Mutating a nanobody against a Flavobacterium Hpt domain-containing protein

The target was an Hpt domain-containing protein from Flavobacterium, and the binder was a nanobody (VHH), numbered sequentially along its chain.

Target sequence: MAIHYNLAKVYAISDDDKDFVLQIVKLFVEEVPLDVKQIKEGINAKDYDHAYGYAHKINPTLSLLGMEAAHDEILQIEQWAKKQRQEKRN

Starting nanobody: QVQLVESGGGLVQAGGTLKLSCAASGSISNILNMAWYRQAPGKQRELVASIFGEKLTRYADSVKGRFTISKDNAENTLYLRMNSLKPEDTAVYYCKAAQIRNGELVDYWGQGTQVTVSS

Modelled complex:
């Protein structure tokens, strides 16, 4: 499956500075897989505060990268984890 | 939504130091980039420095080595430490924040703080 992304917003936030765009993309290539791993670990351990926190962290990142399908998936996970957190506290 | 308030400007002698602050408030989640811009009379607004996330910084060539951008996440405050100030640094300095809202990139601007460097 091809990964769908769009860097238009990254260029805009970088004032069209290609070197800065590259730095931002490189940061996310390194960080996003680690954050996804943390989400999975939180869910598996039923630690919904942990899962919510990391889903919430990467939500705007995926939107910035124009990764609409991944953004939609993470948003669903974030909302689900938030609900699990609230039910535990009630 | 996001409100930005700059402070710390003023009159300083050439060679001096100032530290600008920009306090962010409101719906500040999803702020991805913060920056300082400046505009001198009769000139176009120009980037001074930006910080993306926690540590990716960029500086205009004219300020490299003299200015430092930083932020304090606990206080939601962006800083610009300006050393070795020159009369050419005289300008109104503006804080900018870039946020994702409803899938769109939105910029917010402060009202600016005046920096005047006398020779």
């Amino acid at each position: 499956m091809a990964i769908h992304y769009n860097l238009a917003k990254v260029y805009a936030i970088s004032d069209d500075d290609k070197d800065f765009v590259l730095q931002i993309v490189k940061l996310f290539v390194e960080e996003v897989p680690l954050d996804v791993k943390q989400i999975k670990e939180g869910i598996n351990a039923k630690d919904y505060d942990h899962a919510y926190g990391y889903a919430h962290k990467i939500n705007p990142t995926l939107s910035l990268l124009g990764m609409e399908a991944a953004h939609d998936e993470i948003l669903q996970i974030e909302q689900w984890a938030k609900k699990q957190r609230q039910e535990k506290r009630n | 939504q996001v409100q930005l308030v700059e402070s710390g400007g003023g009159l300083v002698q050439a060679g001096g130091t100032l530290k600008l602050s920009c306090a962010a408030s409101g719906s500040i989640s999803n702020i991805l980039n913060m920056a300082w811009y400046r505009q001198a009379p009769g000139k176009q607004r120009e980037l001074v420095a930006s910080i993306f996330g926690e540590k990716l910084t960029r500086y205009a060539d004219s300020v490299k080595g003299r200015f430092t951008i930083s932020k304090d996440n606990a206080e939601n405050t962006l800083y610009l430490r300006m050393n070795s100030l020159k009369p050419e640094d005289t300008a109104v300095y503006y804080c900018k924040a870039a946020q994702i809202r409803n899938g769109e990139l939105v910029d917010y601007w402060g009202q600016g703080t005046q920096v005047t460097v006398s020779s």

All structures and binding outcomes here were computed rather than measured.

Trial 1. N33L was a predicted gain for binding, and the variant became the running best. Asn33, in the binder's CDR1, had rested against the target's Ile13, and leucine kept the same partner. The two side chains are similar in size, so the benefit probably came from chemistry: a hydrocarbon suits an isoleucine neighbour better than a polar amide, which is costly to withdraw from water.

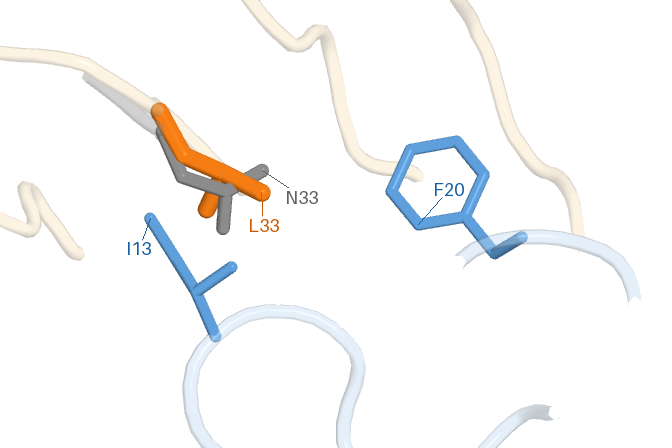
N33L near target Ile13 and Phe20, with the old side chain in gray, the new one in orange and target residues in blue. Each close-up shows one of several predicted models, with close polar atoms joined by dashes; the discussion ignores those that don't recur across predictions.

Trial 2. The N30T/T57W/R58F/G103T variant was dropped, as it was predicted to bind far worse. In CDR2, Arg58 had formed salt bridges with the target's Asp15 and Asp17 and a hydrogen bond to the backbone of Ser14. Phenylalanine still lay against Asp17 and Phe20 but could make none of these bonds, and the binder's framework Tyr37 also lost its hydrogen bond to Asp15. Thr30 gave up contact with target Pro60, Trp57 only grazed Gln23, and Thr103 preserved a backbone hydrogen bond to Lys9. The lost polar network was a plausible cause, although no single mutation could be blamed.

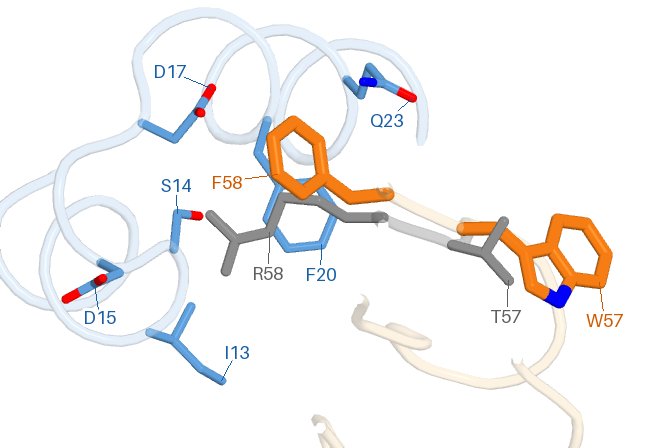
R58F and T57W with target Ser14, Asp15, Asp17, Phe20 and Gln23.

Trial 3. Benchmarked against the running best, the N30Y/L32F/F52Y/L105I variant ranked far lower for predicted binding. Tyr30 reached new target partners, including His56 and a hydrogen bond to Glu78. However, CDR1 position 32 exchanged the target's Pro60 for Ile13, CDR2 position 52 lost Phe20 and Phe28, and CDR3 position 105 moved from Ala12 and Ile13 to Lys9. The binder's Tyr37 again lost its bond to Asp15. The new contacts apparently did not make up for the disturbance of established ones.

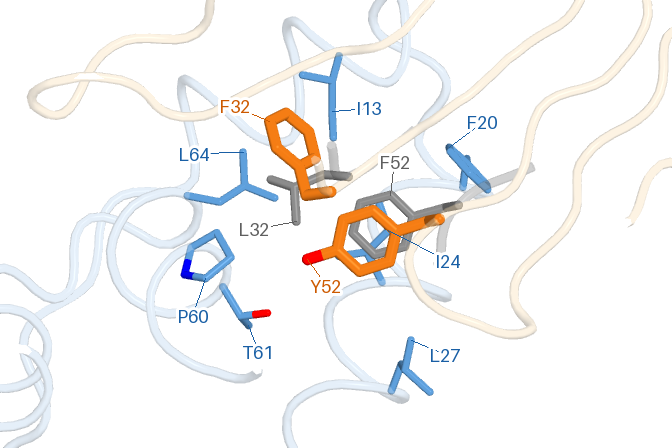
F52Y and L32F with target Ile13, Phe20, Ile24, Leu27, Pro60 and Leu64.

Trial 4. F52W was a large predicted loss for binding. The binder's Phe52 sat in a hydrophobic patch on the target's helices, formed by Ile13, Phe20, Ile24, Leu27, Phe28 and Leu64. Tryptophan, though larger, lost touch with Phe20 and Leu27, and a new contact between the binder's Leu33 and Phe20 did not compensate. The double ring probably fitted this space less well than a single ring.

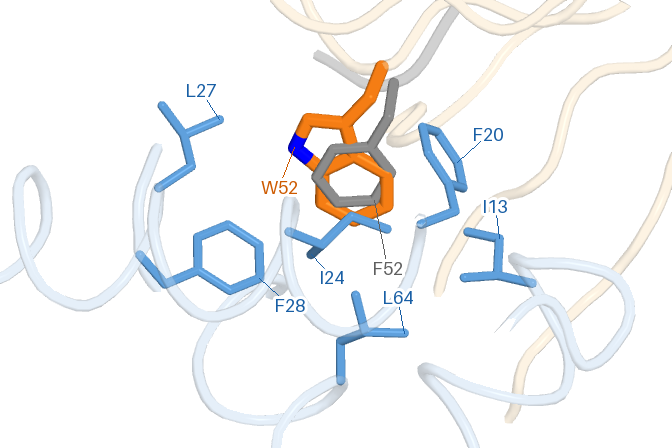
F52W among target Ile13, Phe20, Ile24, Leu27, Phe28 and Leu64.

Trial 5. The L33D variant was expected to bind the target worse and was set aside. Aspartate still touched the target's Ile13, while the binder's Arg58 stopped packing against Asp17. Placing a charge against a hydrocarbon surface probably carried a desolvation penalty. Leucine had now outperformed both asparagine and aspartate beside the same target residue, which suggested that this position preferred a nonpolar side chain.

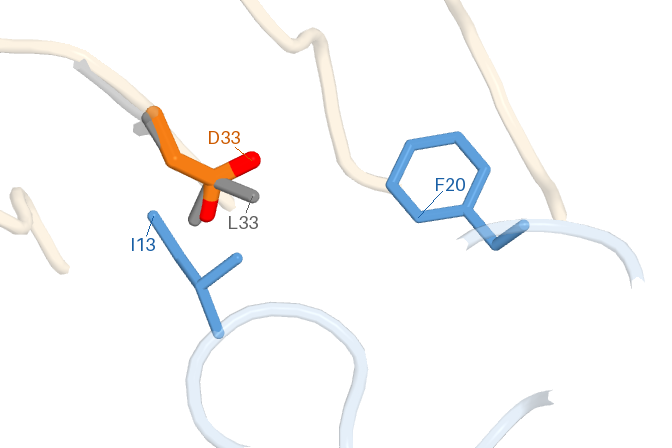
L33D near target Ile13 and Phe20.

Trial 6. Against the running best, S50F/L56Y/G103S/L105Y ranked far lower for predicted binding. No reliable complex was obtained, so the new contacts were unknown. In CDR2, Ser50 had just brushed the target's Phe20, and Leu56 had lain against Phe20, Gln23 and Ile24. In CDR3, Gly103 had bonded through its backbone to Lys9, and Leu105 had covered Ala12 and Ile13. Three added aromatic rings may have crowded these surfaces.

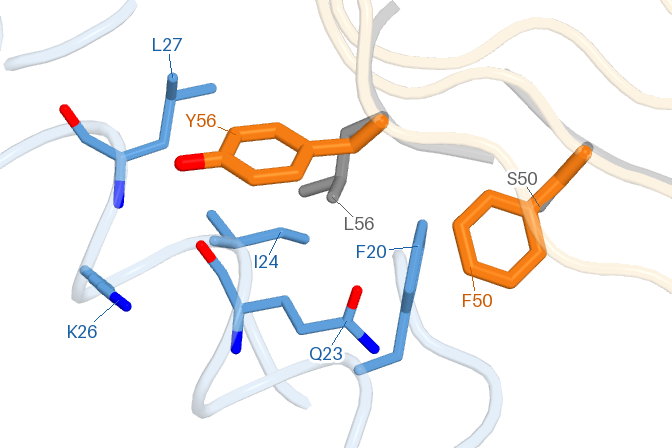
L56Y and S50F, laid onto the earlier design's pose, with target Phe20, Gln23, Ile24 and Leu27.

Trial 7. N30S/R58M/G103R/L105D was a large loss for predicted binding, and the variant could not be placed on the target with confidence. Methionine lacks the charge that Arg58 had offered the target's Asp15 and Asp17. If the binder had stayed in place, Arg103 would have brought a positive charge near target Lys9, and Asp105 a negative one to nonpolar Ala12 and Ile13. Any of these mismatches might have contributed.

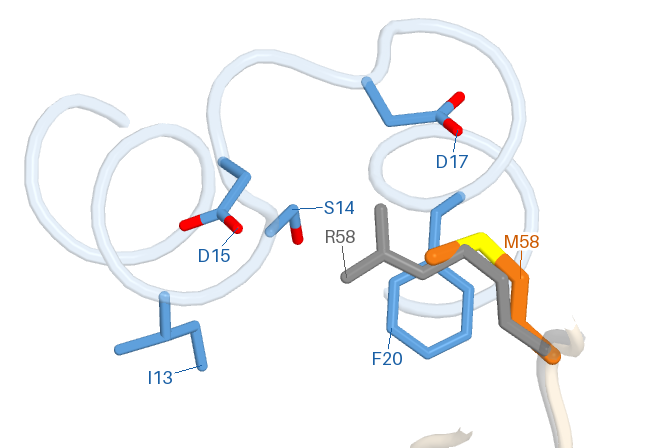
R58M with target Ser14, Asp15, Asp17 and Phe20.

Trial 8. The N30K/F52E/R58Q/I100L variant was rejected, with far weaker predicted binding and no dependable model of the complex. Glutamate replaced the ring that had occupied the target's hydrophobic patch, and neutral glutamine could not reproduce the salt bridges of Arg58. Both were chemically unpromising, but their effects could not be separated from those at positions 30 and 100, which had touched the target's Pro60 and Leu64, respectively.

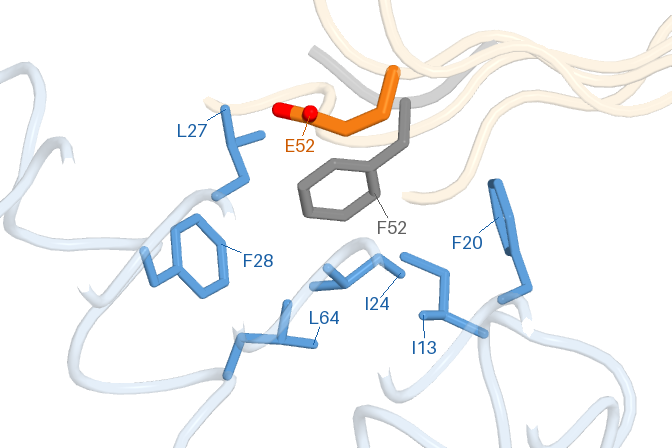
F52E, laid onto the earlier design's pose, among target Ile13, Phe20, Ile24, Leu27, Phe28 and Leu64.

Trial 9. Compared with the running best, the S50L variant ranked lower for predicted binding. Leucine turned serine's glancing contact with the target's Phe20 into real packing, and the binder's Lys55 gained a salt bridge to Glu31. Yet the binder's Arg58 lost its hydrogen bond to Ser14, its salt bridge to Asp15 and its packing against Asp17. The added bulk seemed to have displaced interactions worth more than those it created.

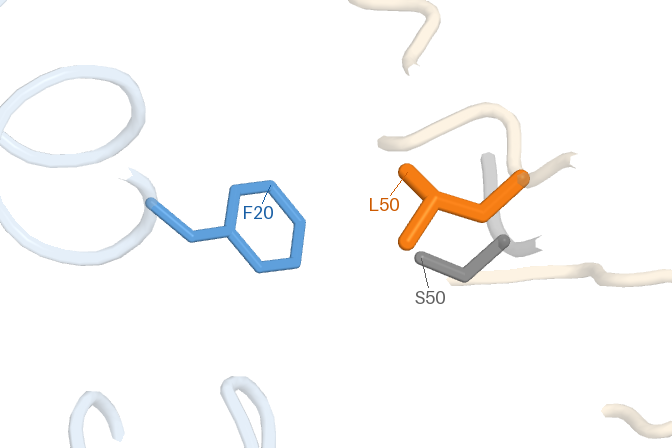
S50L beside target Phe20.

Trial 10. I100L was predicted to be roughly binding-neutral and was not carried forward. In CDR3, Ile100 had touched only the target's Leu64, whereas leucine also reached Pro60 and Ser63. The binder's Leu105 meanwhile traded Ala12 for Lys9. The site apparently accepted either branched hydrocarbon, and touching more residues brought no clear advantage.

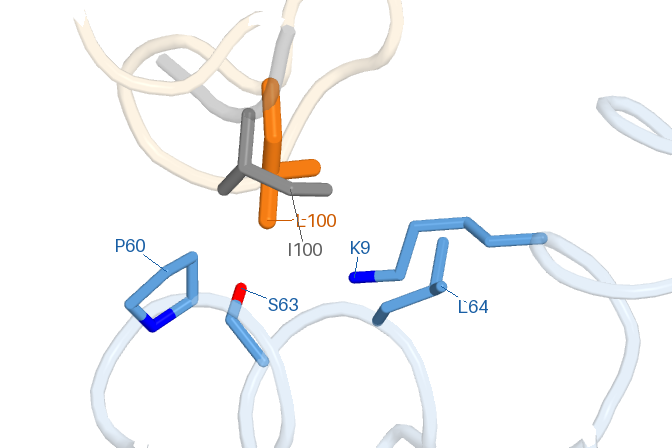
I100L with target Lys9, Pro60, Ser63 and Leu64.

Trial 11. The L33W/L56Y/R58I/L105V variant was discarded because it was expected to bind far worse. Its position on the target was uncertain. It enlarged the side chains that had faced the target's Ile13 and the Phe20 to Ile24 stretch, shortened the one over Ala12, and removed the arginine that paired with Asp15 and Asp17. Crowding and lost charge pairing were both possible explanations.

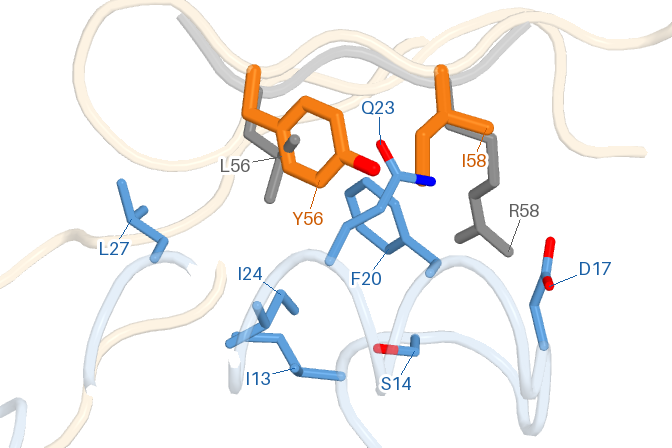
R58I and L56Y, laid onto the earlier design's pose, with target Ser14, Asp17, Phe20, Gln23 and Ile24.

Trial 12. Set beside the running best, the E104G variant ranked about equally for predicted binding and was not retained. Glu104, in CDR3, had made no lasting contact with the target, and glycine only skimmed Lys9. The binder's Ile100 picked up Pro60 and Ser63, again without evident benefit. The glutamate side chain seemed to contribute little to the interface.

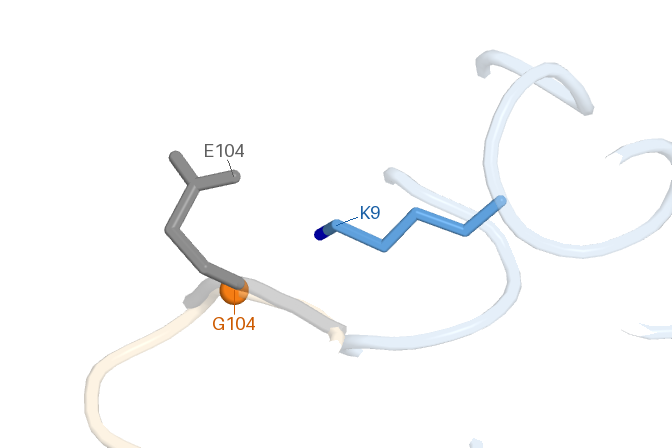
E104G near target Lys9.

Trial 13. R58D was a large predicted loss for binding and left no credible bound arrangement. It was the first variant to change Arg58 alone. Aspartate could replace neither the salt bridges to the target's Asp15 and Asp17 nor the hydrogen bond to Ser14, and it would probably repel those acidic residues. The result supported a need for positive charge here, although a reversal is a harsher test than simple removal.

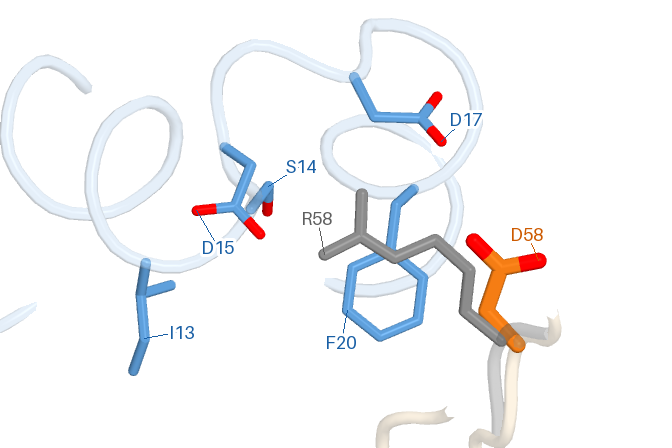
R58D, laid onto the earlier design's pose, with target Ser14, Asp15, Asp17 and Phe20.

Trial 14. The F52Y variant offered no clear gain or loss in predicted binding, so phenylalanine stayed. Tyrosine lost the target's Phe28 but kept Ile13, Phe20, Ile24, Leu27 and Leu64. The patch therefore appeared to tolerate a single ring with a hydroxyl much better than tryptophan. This mutation alone could not account for the poor showing of trial 3.

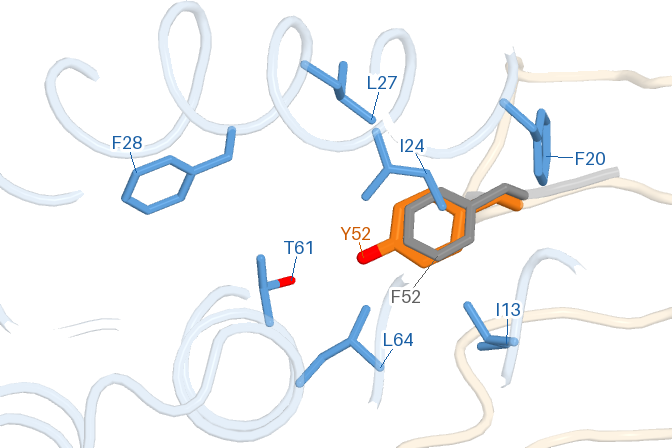
F52Y among target Ile13, Phe20, Ile24, Leu27, Phe28 and Leu64.

Trial 15. Benchmarked against the running best, the N30F/L33W/S50W/R58Y variant ranked far lower for predicted binding, with no trustworthy geometry for the complex. Aromatic rings replaced the side chains nearest the target's Pro60, Ile13, Phe20 and acidic loop. Even leucine had been unfavorable at position 50, so tryptophan may well have been too large, and tyrosine could not supply the charge of Arg58. The individual effects remained unresolved.

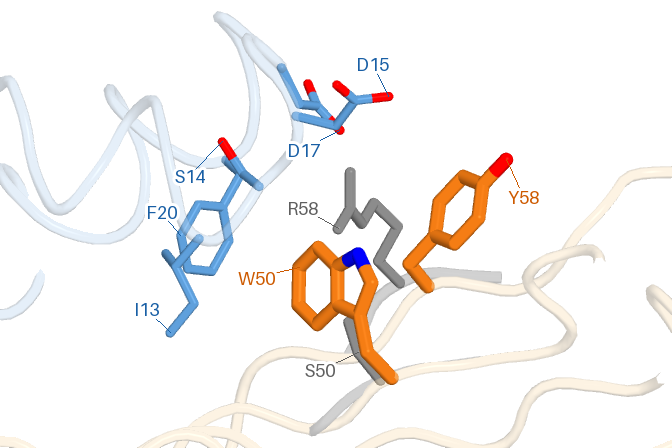
R58Y and S50W with target Ile13, Ser14, Asp15, Asp17 and Phe20.

Trial 16. L32P/T57S/I100S/L105A was a large loss for predicted binding, and the modelling did not settle on a convincing complex. The binder's Leu32, Ile100 and Leu105 had together covered the target's Pro60, Leu64, Ala12 and Ile13, while Thr57 had hardly reached Phe20. Shrinking them all would have removed much nonpolar surface, and proline might also have distorted CDR1.

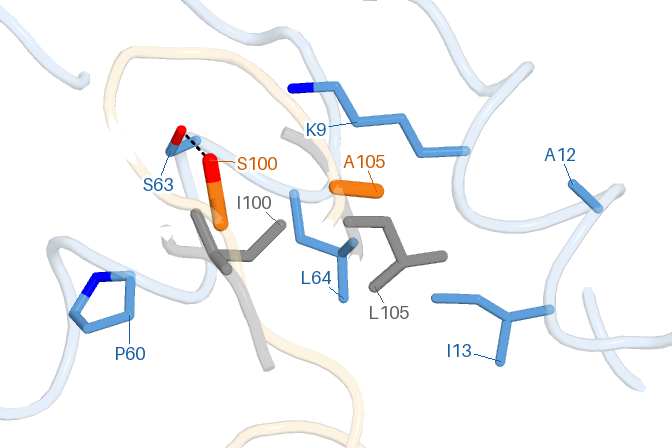
L105A and I100S with target Lys9, Ala12, Ile13, Pro60, Ser63 and Leu64.

Trial 17. The N30G/G53L/E54D/I100M variant was predicted to bind the target better and was kept as the new running best, retaining Leu33. In CDR2, Leu53 packed against the target's Phe28, where glycine had made no steady contact, while position 54 remained off the target. Flexible Met100 extended from Leu64 to Lys9, Pro60 and Ser63. Gly30 largely withdrew from Pro60, but the binder's neighbouring Ser29 gained a hydrogen bond to His56. The binder's Lys55 also packed on Leu27 and formed a salt bridge with Glu31, though that bridge had appeared in poorer variants too. Wider nonpolar coverage was a reasonable explanation, but none of the four mutations could be credited individually.

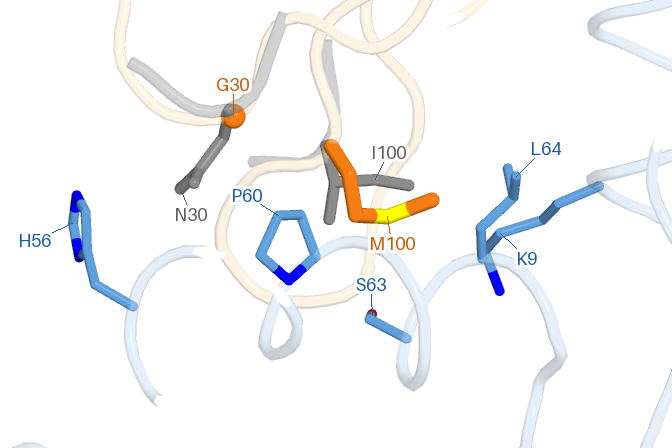
I100M and N30G with target Lys9, His56, Pro60, Ser63 and Leu64.

Trial 18. Relative to the new running best, the L32W variant ranked lower for predicted binding. Tryptophan kept leucine's contacts with the target's Pro60 and Leu64 and added Ile13, Phe28 and Thr61. However, the binder's Ser29 lost its hydrogen bond to His56, and Met100 lost Pro60 and Ser63. As with S50L, a larger side chain appeared to gain its own contacts at the expense of others.

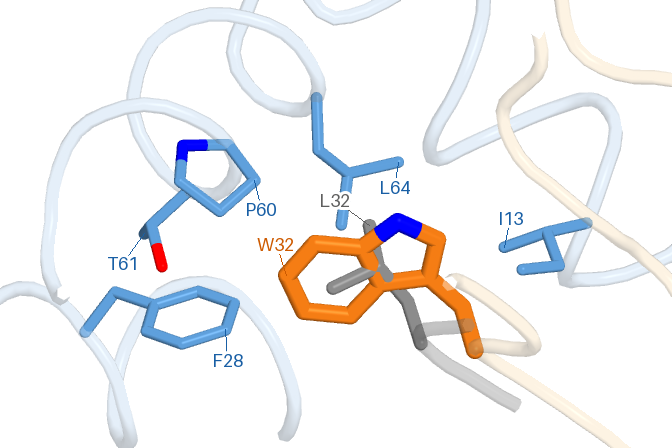
L32W with target Ile13, Phe28, Pro60, Thr61 and Leu64.

Trial 19. M100G was a predicted loss for binding. Methionine had spanned the target's Lys9, Pro60, Ser63 and Leu64, whereas glycine made only faint contact with Pro60 and Ser63. Other CDR3 residues found new partners, Gly103 bonding through its backbone to Ser63 and Leu105 reaching Lys9 and Leu64, but this did not make up the loss. A substantial side chain seemed useful here, although the comparison did not show that methionine was better than isoleucine or leucine.

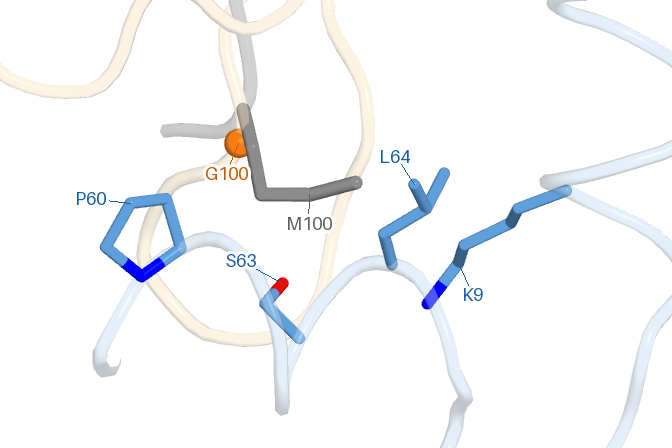
M100G with target Lys9, Pro60, Ser63 and Leu64.

The best design overall was that of trial 17, carrying N30G/N33L/G53L/E54D/I100M. It was predicted to bind better than the starting nanobody, and its interface was modelled with moderate confidence.

Final nanobody: QVQLVESGGGLVQAGGTLKLSCAASGSISGILLMAWYRQAPGKQRELVASIFLDKLTRYADSVKGRFTISKDNAENTLYLRMNSLKPEDTAVYYCKAAQMRNGELVDYWGQGTQVTVSS

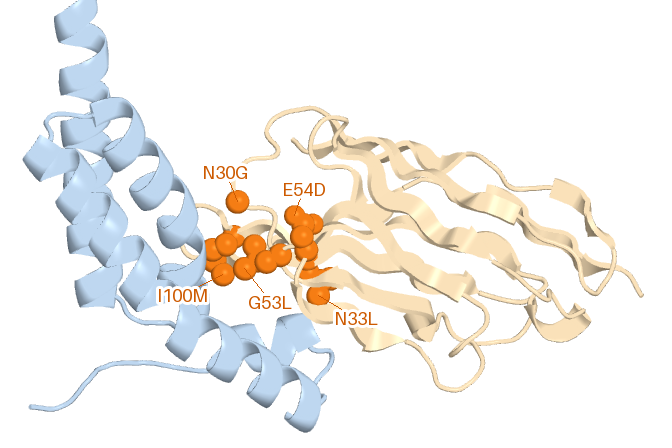
The final complex, with the target in pale blue, the binder in pale orange and side chains that differ from the start as orange spheres.

The predictions favored a binder that covered this target's hydrophobic helical surface with closely fitted side chains while pairing with its acidic loop. The hydrophobic patch called for a single aromatic ring, phenylalanine or tyrosine, at binder position 52. Around it, the preferred arrangement had leucines at binder positions 32 and 33 against the target's Pro60, Leu64 and Ile13, and a medium-sized nonpolar side chain at position 100 against Leu64. The binder's Leu53, Leu56 and Leu105 extended this coverage, although none was tested alone. The target's Asp15 and Asp17 were best served by the binder's Arg58, accompanied by Tyr37 and a small serine at position 50. Every variant lacking that arginine fared far worse, though most carried other mutations as well.

The predictions disfavored tryptophan at binder positions 32 and 52, extra bulk at 50, polar or acidic residues at 33, negative charge at 58 and glycine at 100. Above all, they favored adding contacts only where the existing hydrophobic fit and the arginine's salt bridges could be preserved.